# Editing an antibody against an archaeal toxin-antitoxin protein

The target is an archaeal cytotoxic translational repressor from a toxin-antitoxin stability system.

Target sequence: MFSVSLHPDVVKFLDRLAEPDRKRCVDVLKKLKEDPFTPRSGVDIKKLKGEKRVMYRLRIGDYRFEYFVEGNSVYVVEAFKRSRGYRK

Starting antibody Fv, with its heavy chain (HC) and light chain (LC) each numbered sequentially: VH: QVQLVQSGAEVKKPGASVKVSCKASGYTFTDYVIHWVRQAPGQGLEWVGWIFPRYGIPFYAQKFRGRVTMTRDTSISTAYMELSRLRSDDTAVYYCARRGGSNPRSGFAYWGRGTLVTVSS VL: QAVLTQPPSVSGAPGQRVTISCTGSSSNIGRKNLVHWYQQLPGTAPKLLIYGNDKRPSGVPDRFSGSKSGTSASLAITGLQAEDEADYYCQSADSSGSGEVFGGGTQLTVL

The predicted pose of the binder on its target:
Amino acid sequence: MFSVSLHPDVVKFLDRLAEPDRKRCVDVLKKLKEDPFTPRSGVDIKKLKGEKRVMYRLRIGDYRFEYFVEGNSVYVVEAFKRSRGYRK
Amino acid sequence: QVQLVQSGAEVKKPGASVKVSCKASGYTFTDYVIHWVRQAPGQGLEWVGWIFPRYGIPFYAQKFRGRVTMTRDTSISTAYMELSRLRSDDTAVYYCARRGGSNPRSGFAYWGRGTLVTVSS
Amino acid sequence: QAVLTQPPSVSGAPGQRVTISCTGSSSNIGRKNLVHWYQQLPGTAPKLLIYGNDKRPSGVPDRFSGSKSGTSASLAITGLQAEDEADYYCQSADSSGSGEVFGGGTQLTVL
Repeated sequence: MFSVSLHPDVVKFLDRLAEPDRKRCVDVLKKLKEDPFTPRSGVDIKKLKGEKRVMYRLRIGDYRFEYFVEGNSVYVVEAFKRSRGYRK
Repeated sequence: QVQLVQSGAEVKKPGASVKVSCKASGYTFTDYVIHWVRQAPGQGLEWVGWIFPRYGIPFYAQKFRGRVTMTRDTSISTAYMELSRLRSDDTAVYYCARRGGSNPRSGFAYWGRGTLVTVSS
Repeated sequence: QAVLTQPPSVSGAPGQRVTISCTGSSSNIGRKNLVHWYQQLPGTAPKLLIYGNDKRPSGVPDRFSGSKSGTSASLAITGLQAEDEADYYCQSADSSGSGEVFGGGTQLTVL
């Protein structure tokens, strides 16, 4: 099992979500403990291209969580909502 | 092609601090975590922690938490490890190391030559 | 105290096979964590010898091999040569501290 750590900014992001969305995001993020690499039903993982250091993105509805893996640790460093750039 | 070049040997008194540097070349510094490992004379390897230069996020072994600070300067591709309140049993060679390839679970394929830190009264 | 247990020393004659054990626990080797091995010659930095339990980096002879079973790992060296005289360390991730742990090291003597 992997340990999953959240950057303080990601924690703040989650704390600002409405309860149903926050619970859904937390529940899916916990699934990274089993396997942070493999896309699967209910766990929409994308490996980010164009970088020598492998980064990943977890998609949960309109929300995106970017993370890296180091040894047995998953570090979630950024969170955002997909529609942010498109409302204009 | 990948190289990790460390700062020179240091002699310190108990209670002082030491800051060891590790300059990276031959790859994109912000793409890889830098690990720190120490070895006391005649002893085994002991993991100290890591820093991810892209985010400046460090992670410390529990034994060193509160005494170690890992930082970096991305403009010169250099990682730093500072150890405070030095004791004689902190005398060791301090290595920086990096994993091989893009696999985040691979072994440490690249090592600096080490920095001897001697703590004596 | 090393978290991973290795014999302090092993010896063998040229041409023989030796093995070096690395015994851990359910929090490290036994949690499906990968095991890595390092060779350290006197006065030098460690050199990666085996990674991912059983894989050799380029330039490491095929007489070095690794394996993992349960909470233990093993390094095997066949066709022992004088230049194999060195210290050997195993390494694994450790979920109890969420970091890395090393074995205490094994001094290999070639007789």

Every verdict on binding here, like every structure, comes from a computed prediction rather than a measurement.

Mutant 1. With phenylalanine in place of HC Pro104, would the binder hold the target more firmly? Prediction: no, far less firmly. In the starting design, this CDR-H3 proline rests against target Phe37 and Val69, and its backbone hydrogen-bonds to that of target Gly71. The mutant has no reliably modelled pose, which suggests the loop needs proline's rigidity or compactness.

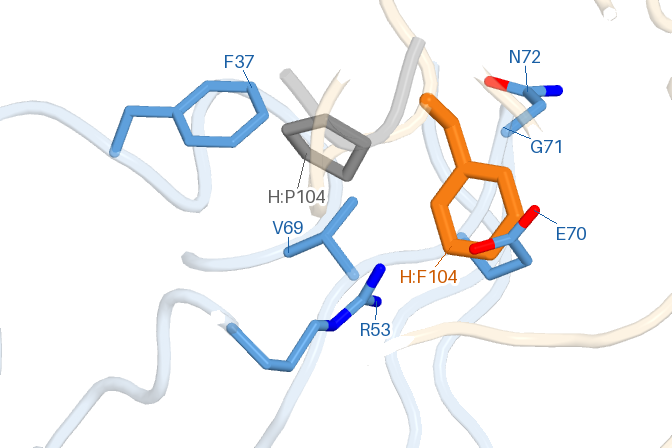
Phenylalanine (new, orange) in place of HC Pro104 (old, gray), overlaid on the earlier pose, with target residues including Phe37, Val69 and Gly71 in blue. Dashes in these pictures mark polar contacts in a single prediction; the text follows the consensus of the predictions, so the two can differ.

Mutant 2. What does aspartate in place of HC His35 do to binding? Prediction: greatly reduced binding. The CDR-H1 histidine touches target Glu70 and hydrogen-bonds to it, whereas aspartate yields no convincing complex. Repulsion between neighboring negative charges may compound the loss of the histidine.

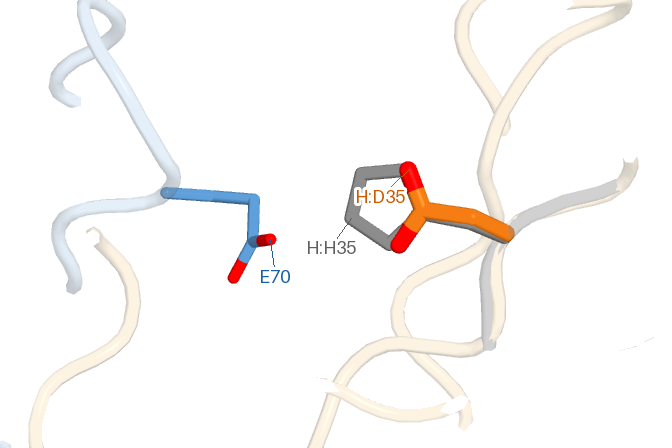
Aspartate in place of HC His35, overlaid on the earlier pose beside target Glu70.

Mutant 3. Does valine in place of HC Ile57 improve binding? Prediction: yes, an improvement. Isoleucine at this CDR-H2 position contacts target Tyr75, while valine meets both Tyr75 and Phe68. Elsewhere, HC Arg54 gains contact with target Arg53, and HC Pro104 loses target Phe37. The shorter hydrophobic side chain may let the loop settle closer to the target's aromatic strand surface. The edit is carried forward.

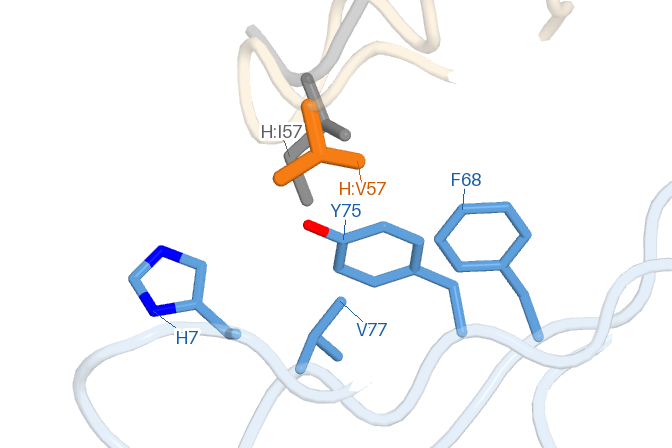
Valine in place of HC Ile57, with target His7, Phe68, Tyr75 and Val77.

Mutant 4. Would threonine in place of HC Val33 give a firmer hold than the best design so far? Prediction: no, a weaker one. Both side chains lie against target Glu70 from CDR-H1, and threonine adds a hydrogen bond to it, while HC Tyr55 loses contact with target Phe68. Glu70 already has polar partners, so the extra bond may not repay the cost of burying a hydroxyl.

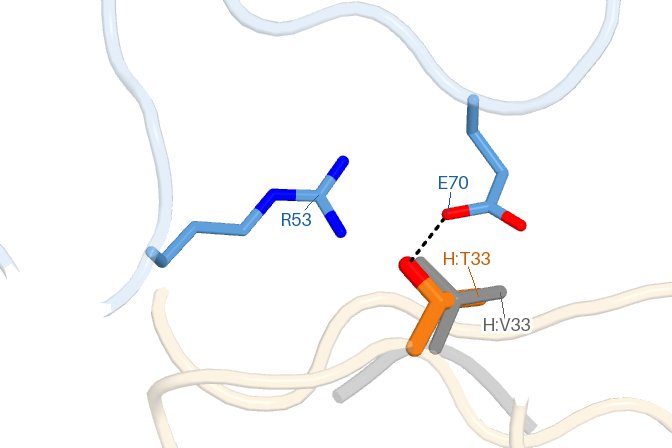
Threonine in place of HC Val33, with target Arg53 and Glu70.

Mutant 5. How does aspartate in place of HC Asn103 affect binding? Prediction: essentially unaltered binding. Neither residue makes a lasting contact with the target from this CDR-H3 position, which probably explains why the added charge matters little. Asparagine stays.

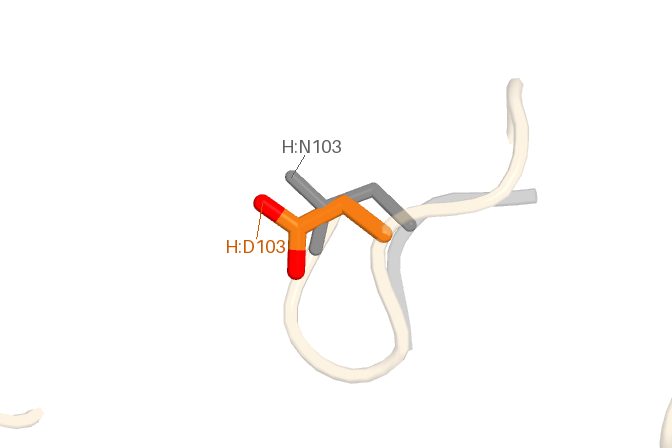
Aspartate in place of HC Asn103, with no target residue near enough to draw.

Mutant 6. Is tyrosine in place of HC Arg99 an improvement? Prediction: no, a large regression. The CDR-H3 arginine lies along target Glu70 and forms a salt bridge with it. With tyrosine, the binder cannot be placed with confidence, plausibly because a neutral ring cannot balance the glutamate's charge.

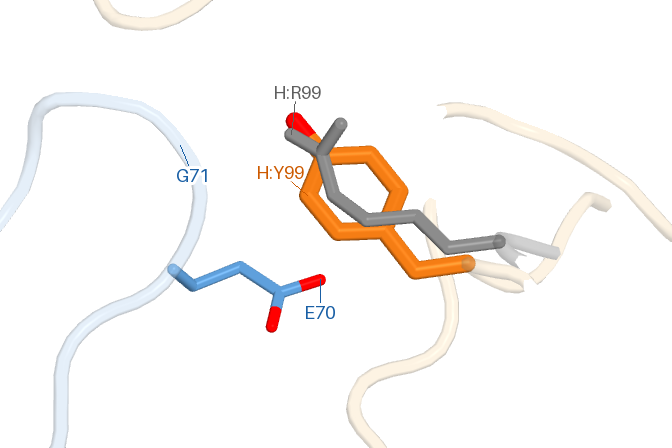
Tyrosine in place of HC Arg99, with target Glu70 and Gly71.

Mutant 7. With glutamine in place of LC Asp94, would the binder grip more firmly? Prediction: no, about as firmly as before. Either residue only grazes target Asn72 from CDR-L3, so the negative charge seems to contribute little. Aspartate is retained.

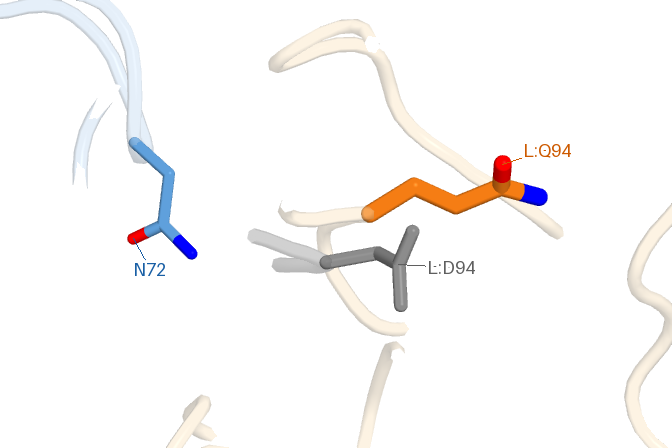
Glutamine in place of LC Asp94, with target Asn72.

Mutant 8. What is the consequence of tyrosine in place of HC His35? Prediction: greatly reduced binding. Histidine supplies a hydrogen bond to target Glu70, and the tyrosine mutant finds no dependable pose. With both a small acid and a larger aromatic faring badly, the site appears to need histidine's particular size and bonding geometry.

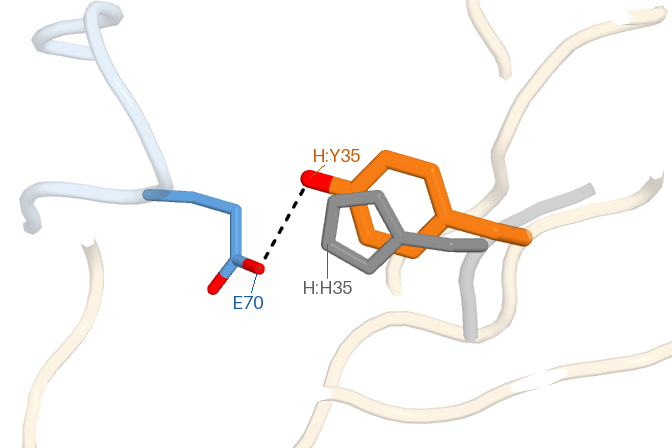
Tyrosine in place of HC His35, with target Glu70.

Mutant 9. Does threonine in place of HC Ser102 improve binding? Prediction: yes, an improvement. Serine in this part of CDR-H3 just brushes Lys52 in a target loop, whereas threonine nestles against it. The added methyl group probably supplies that contact while keeping a hydroxyl available. Although HC Arg105 loses contact with target Phe37, the edit joins Val57 in the best design so far.

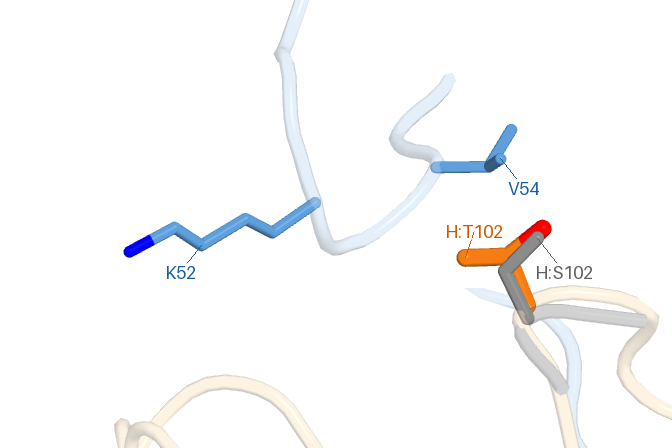
Threonine in place of HC Ser102, with target Lys52 and Val54.

Mutant 10. Would threonine in place of HC Tyr55 make the binder hold on more firmly? Prediction: no, far less firmly. The CDR-H2 tyrosine spans target Met55, Phe68 and Val77, but threonine reaches only Val77. HC Val57 also loses target Phe68, and LC Ser95 loses target Met1. Threonine seems too short to cover this hydrophobic patch.

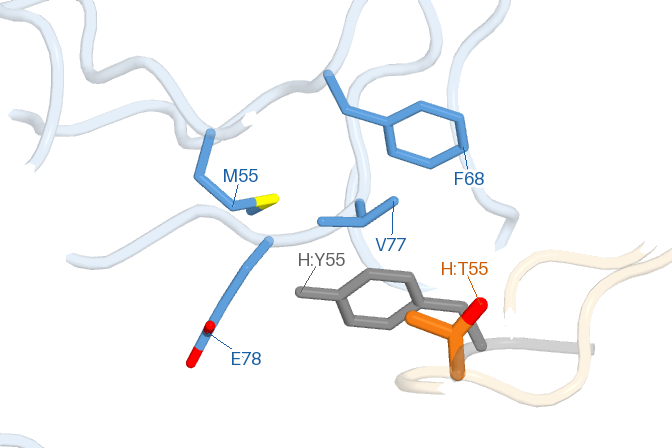
Threonine in place of HC Tyr55, with target Met55, Phe68, Val77 and Glu78.

Mutant 11. What happens to binding with tyrosine in place of LC Ser98? Prediction: reduced binding. The CDR-L3 serine touches target Ser3 and makes a backbone hydrogen bond to target Ser73. Tyrosine contacts target Phe2 as well as Ser3, but the bond disappears. Fitting the ring may pull the backbone out of position.

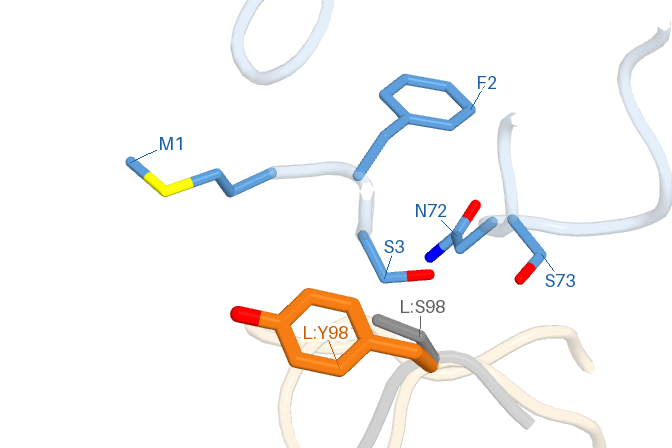
Tyrosine in place of LC Ser98, with target residues including Phe2, Ser3 and Ser73.

Mutant 12. Does tyrosine in place of HC Asp31 make a better binder? Prediction: no, a regression. In the best design so far, this CDR-H1 aspartate only skims target Lys52 and Arg53, while tyrosine makes fuller contact with Lys52. The contacts alone do not explain the result, though losing a negative charge near two basic residues might.

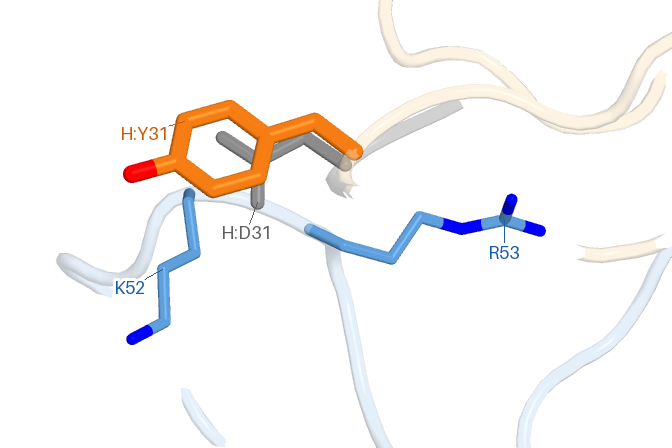
Tyrosine in place of HC Asp31, with target Lys52 and Arg53.

Mutant 13. With threonine in place of LC Glu100, would the hold be firmer? Prediction: no, far weaker. The CDR-L3 glutamate hardly reaches target Gly71, and threonine has no consistent target contact. Elsewhere, HC His35 no longer rests on target Glu70, HC Val57 loses target Phe68 and LC Ser95 loses target Met1, while HC Asp31 gains target Arg53 and HC Arg105 regains target Phe37. Such scattered shifts suggest that the glutamate helps organize the binding loops.

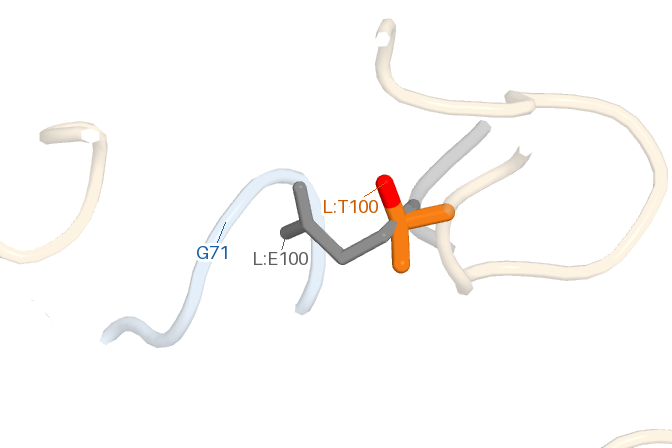
Threonine in place of LC Glu100, with target Gly71.

Mutant 14. How does binding respond to tryptophan in place of HC Arg99? Prediction: greatly reduced binding. The edit removes the salt bridge to target Glu70, and no trustworthy pose emerges. As with tyrosine, aromatic bulk appears to be a poor substitute for a flexible, positively charged side chain.

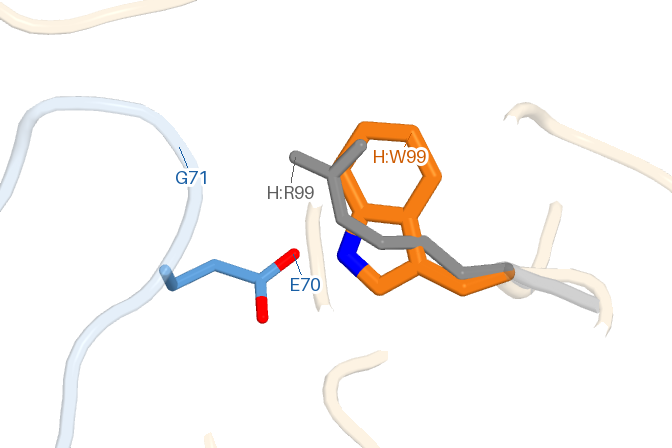
Tryptophan in place of HC Arg99, overlaid on the earlier pose beside target Glu70 and Gly71.

Mutant 15. Is phenylalanine in place of HC Arg105 an improvement? Prediction: yes, binding improves. This CDR-H3 arginine contacts only target Gly71 in the best design so far. Phenylalanine keeps that contact and adds target Phe2 and Phe37, whose nonpolar rings probably suit another ring better than a charge. HC Tyr55 loses target Phe68 and LC Ser95 loses target Met1, but the edit is carried forward.

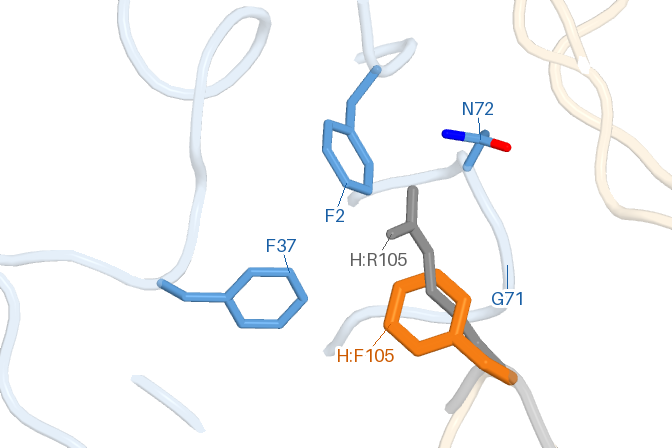
Phenylalanine in place of HC Arg105, with target Phe2, Phe37, Gly71 and Asn72.

Mutant 16. Would tyrosine in place of HC Phe52 tighten the binder's hold? Prediction: no, it loosens considerably. Both rings sit against target Arg53 and Phe68 from CDR-H2, so the contacts offer no explanation. The added hydroxyl may lack room or a hydrogen-bonding partner.

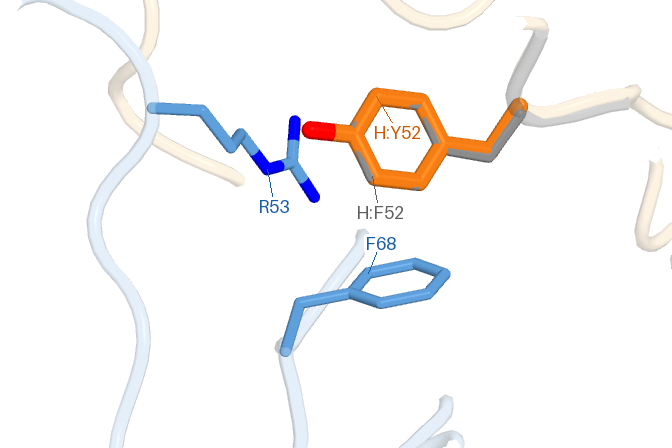
Tyrosine in place of HC Phe52, with target Arg53 and Phe68.

The best design overall has valine in place of HC Ile57, threonine in place of HC Ser102 and phenylalanine in place of HC Arg105. Its interface is modelled with confidence, and it is predicted to bind far better than the starting design.

Final sequence: VH: QVQLVQSGAEVKKPGASVKVSCKASGYTFTDYVIHWVRQAPGQGLEWVGWIFPRYGVPFYAQKFRGRVTMTRDTSISTAYMELSRLRSDDTAVYYCARRGGTNPFSGFAYWGRGTLVTVSS VL: QAVLTQPPSVSGAPGQRVTISCTGSSSNIGRKNLVHWYQQLPGTAPKLLIYGNDKRPSGVPDRFSGSKSGTSASLAITGLQAEDEADYYCQSADSSGSGEVFGGGTQLTVL

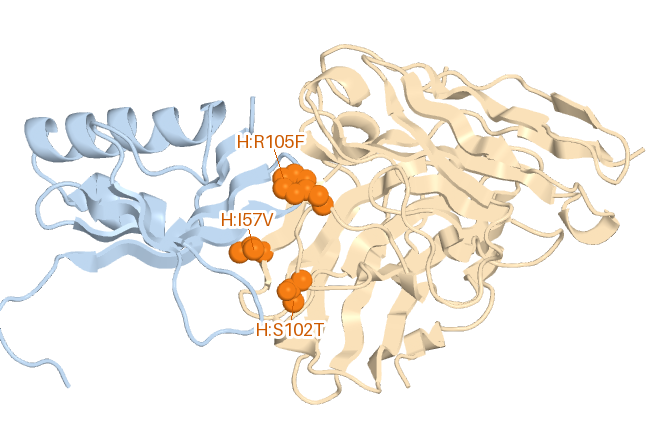
The whole final complex, with the target pale blue, the binder pale orange and the side chains that differ from the start as orange spheres.

The predictions favor a binder that surrounds target Glu70, with a salt bridge from HC Arg99, a hydrogen bond from HC His35 and nonpolar contact from HC Val33. Next to it, the target patch of Met55, Phe68, Tyr75 and Val77 calls for hydrophobic cover from CDR-H2: rings at HC Trp50, Phe52 and Tyr55, and a compact valine at HC position 57.

In CDR-H3, they favor a small, branched polar residue at HC Thr102, which in the final model touches target Lys52 and Arg53 and hydrogen-bonds to the Lys52 backbone. HC Pro104 pairs its backbone with target Gly71, and the aromatic HC Phe105 meets target Phe2 and Phe37.

The predictions argue against replacing the polar partners of target Glu70, adding hydroxyls at HC positions 33 or 52, shrinking HC Tyr55, or putting bulky rings at HC positions 31 and 104 or LC position 98. They also favor keeping the acidic LC Glu100, even though it scarcely meets the target.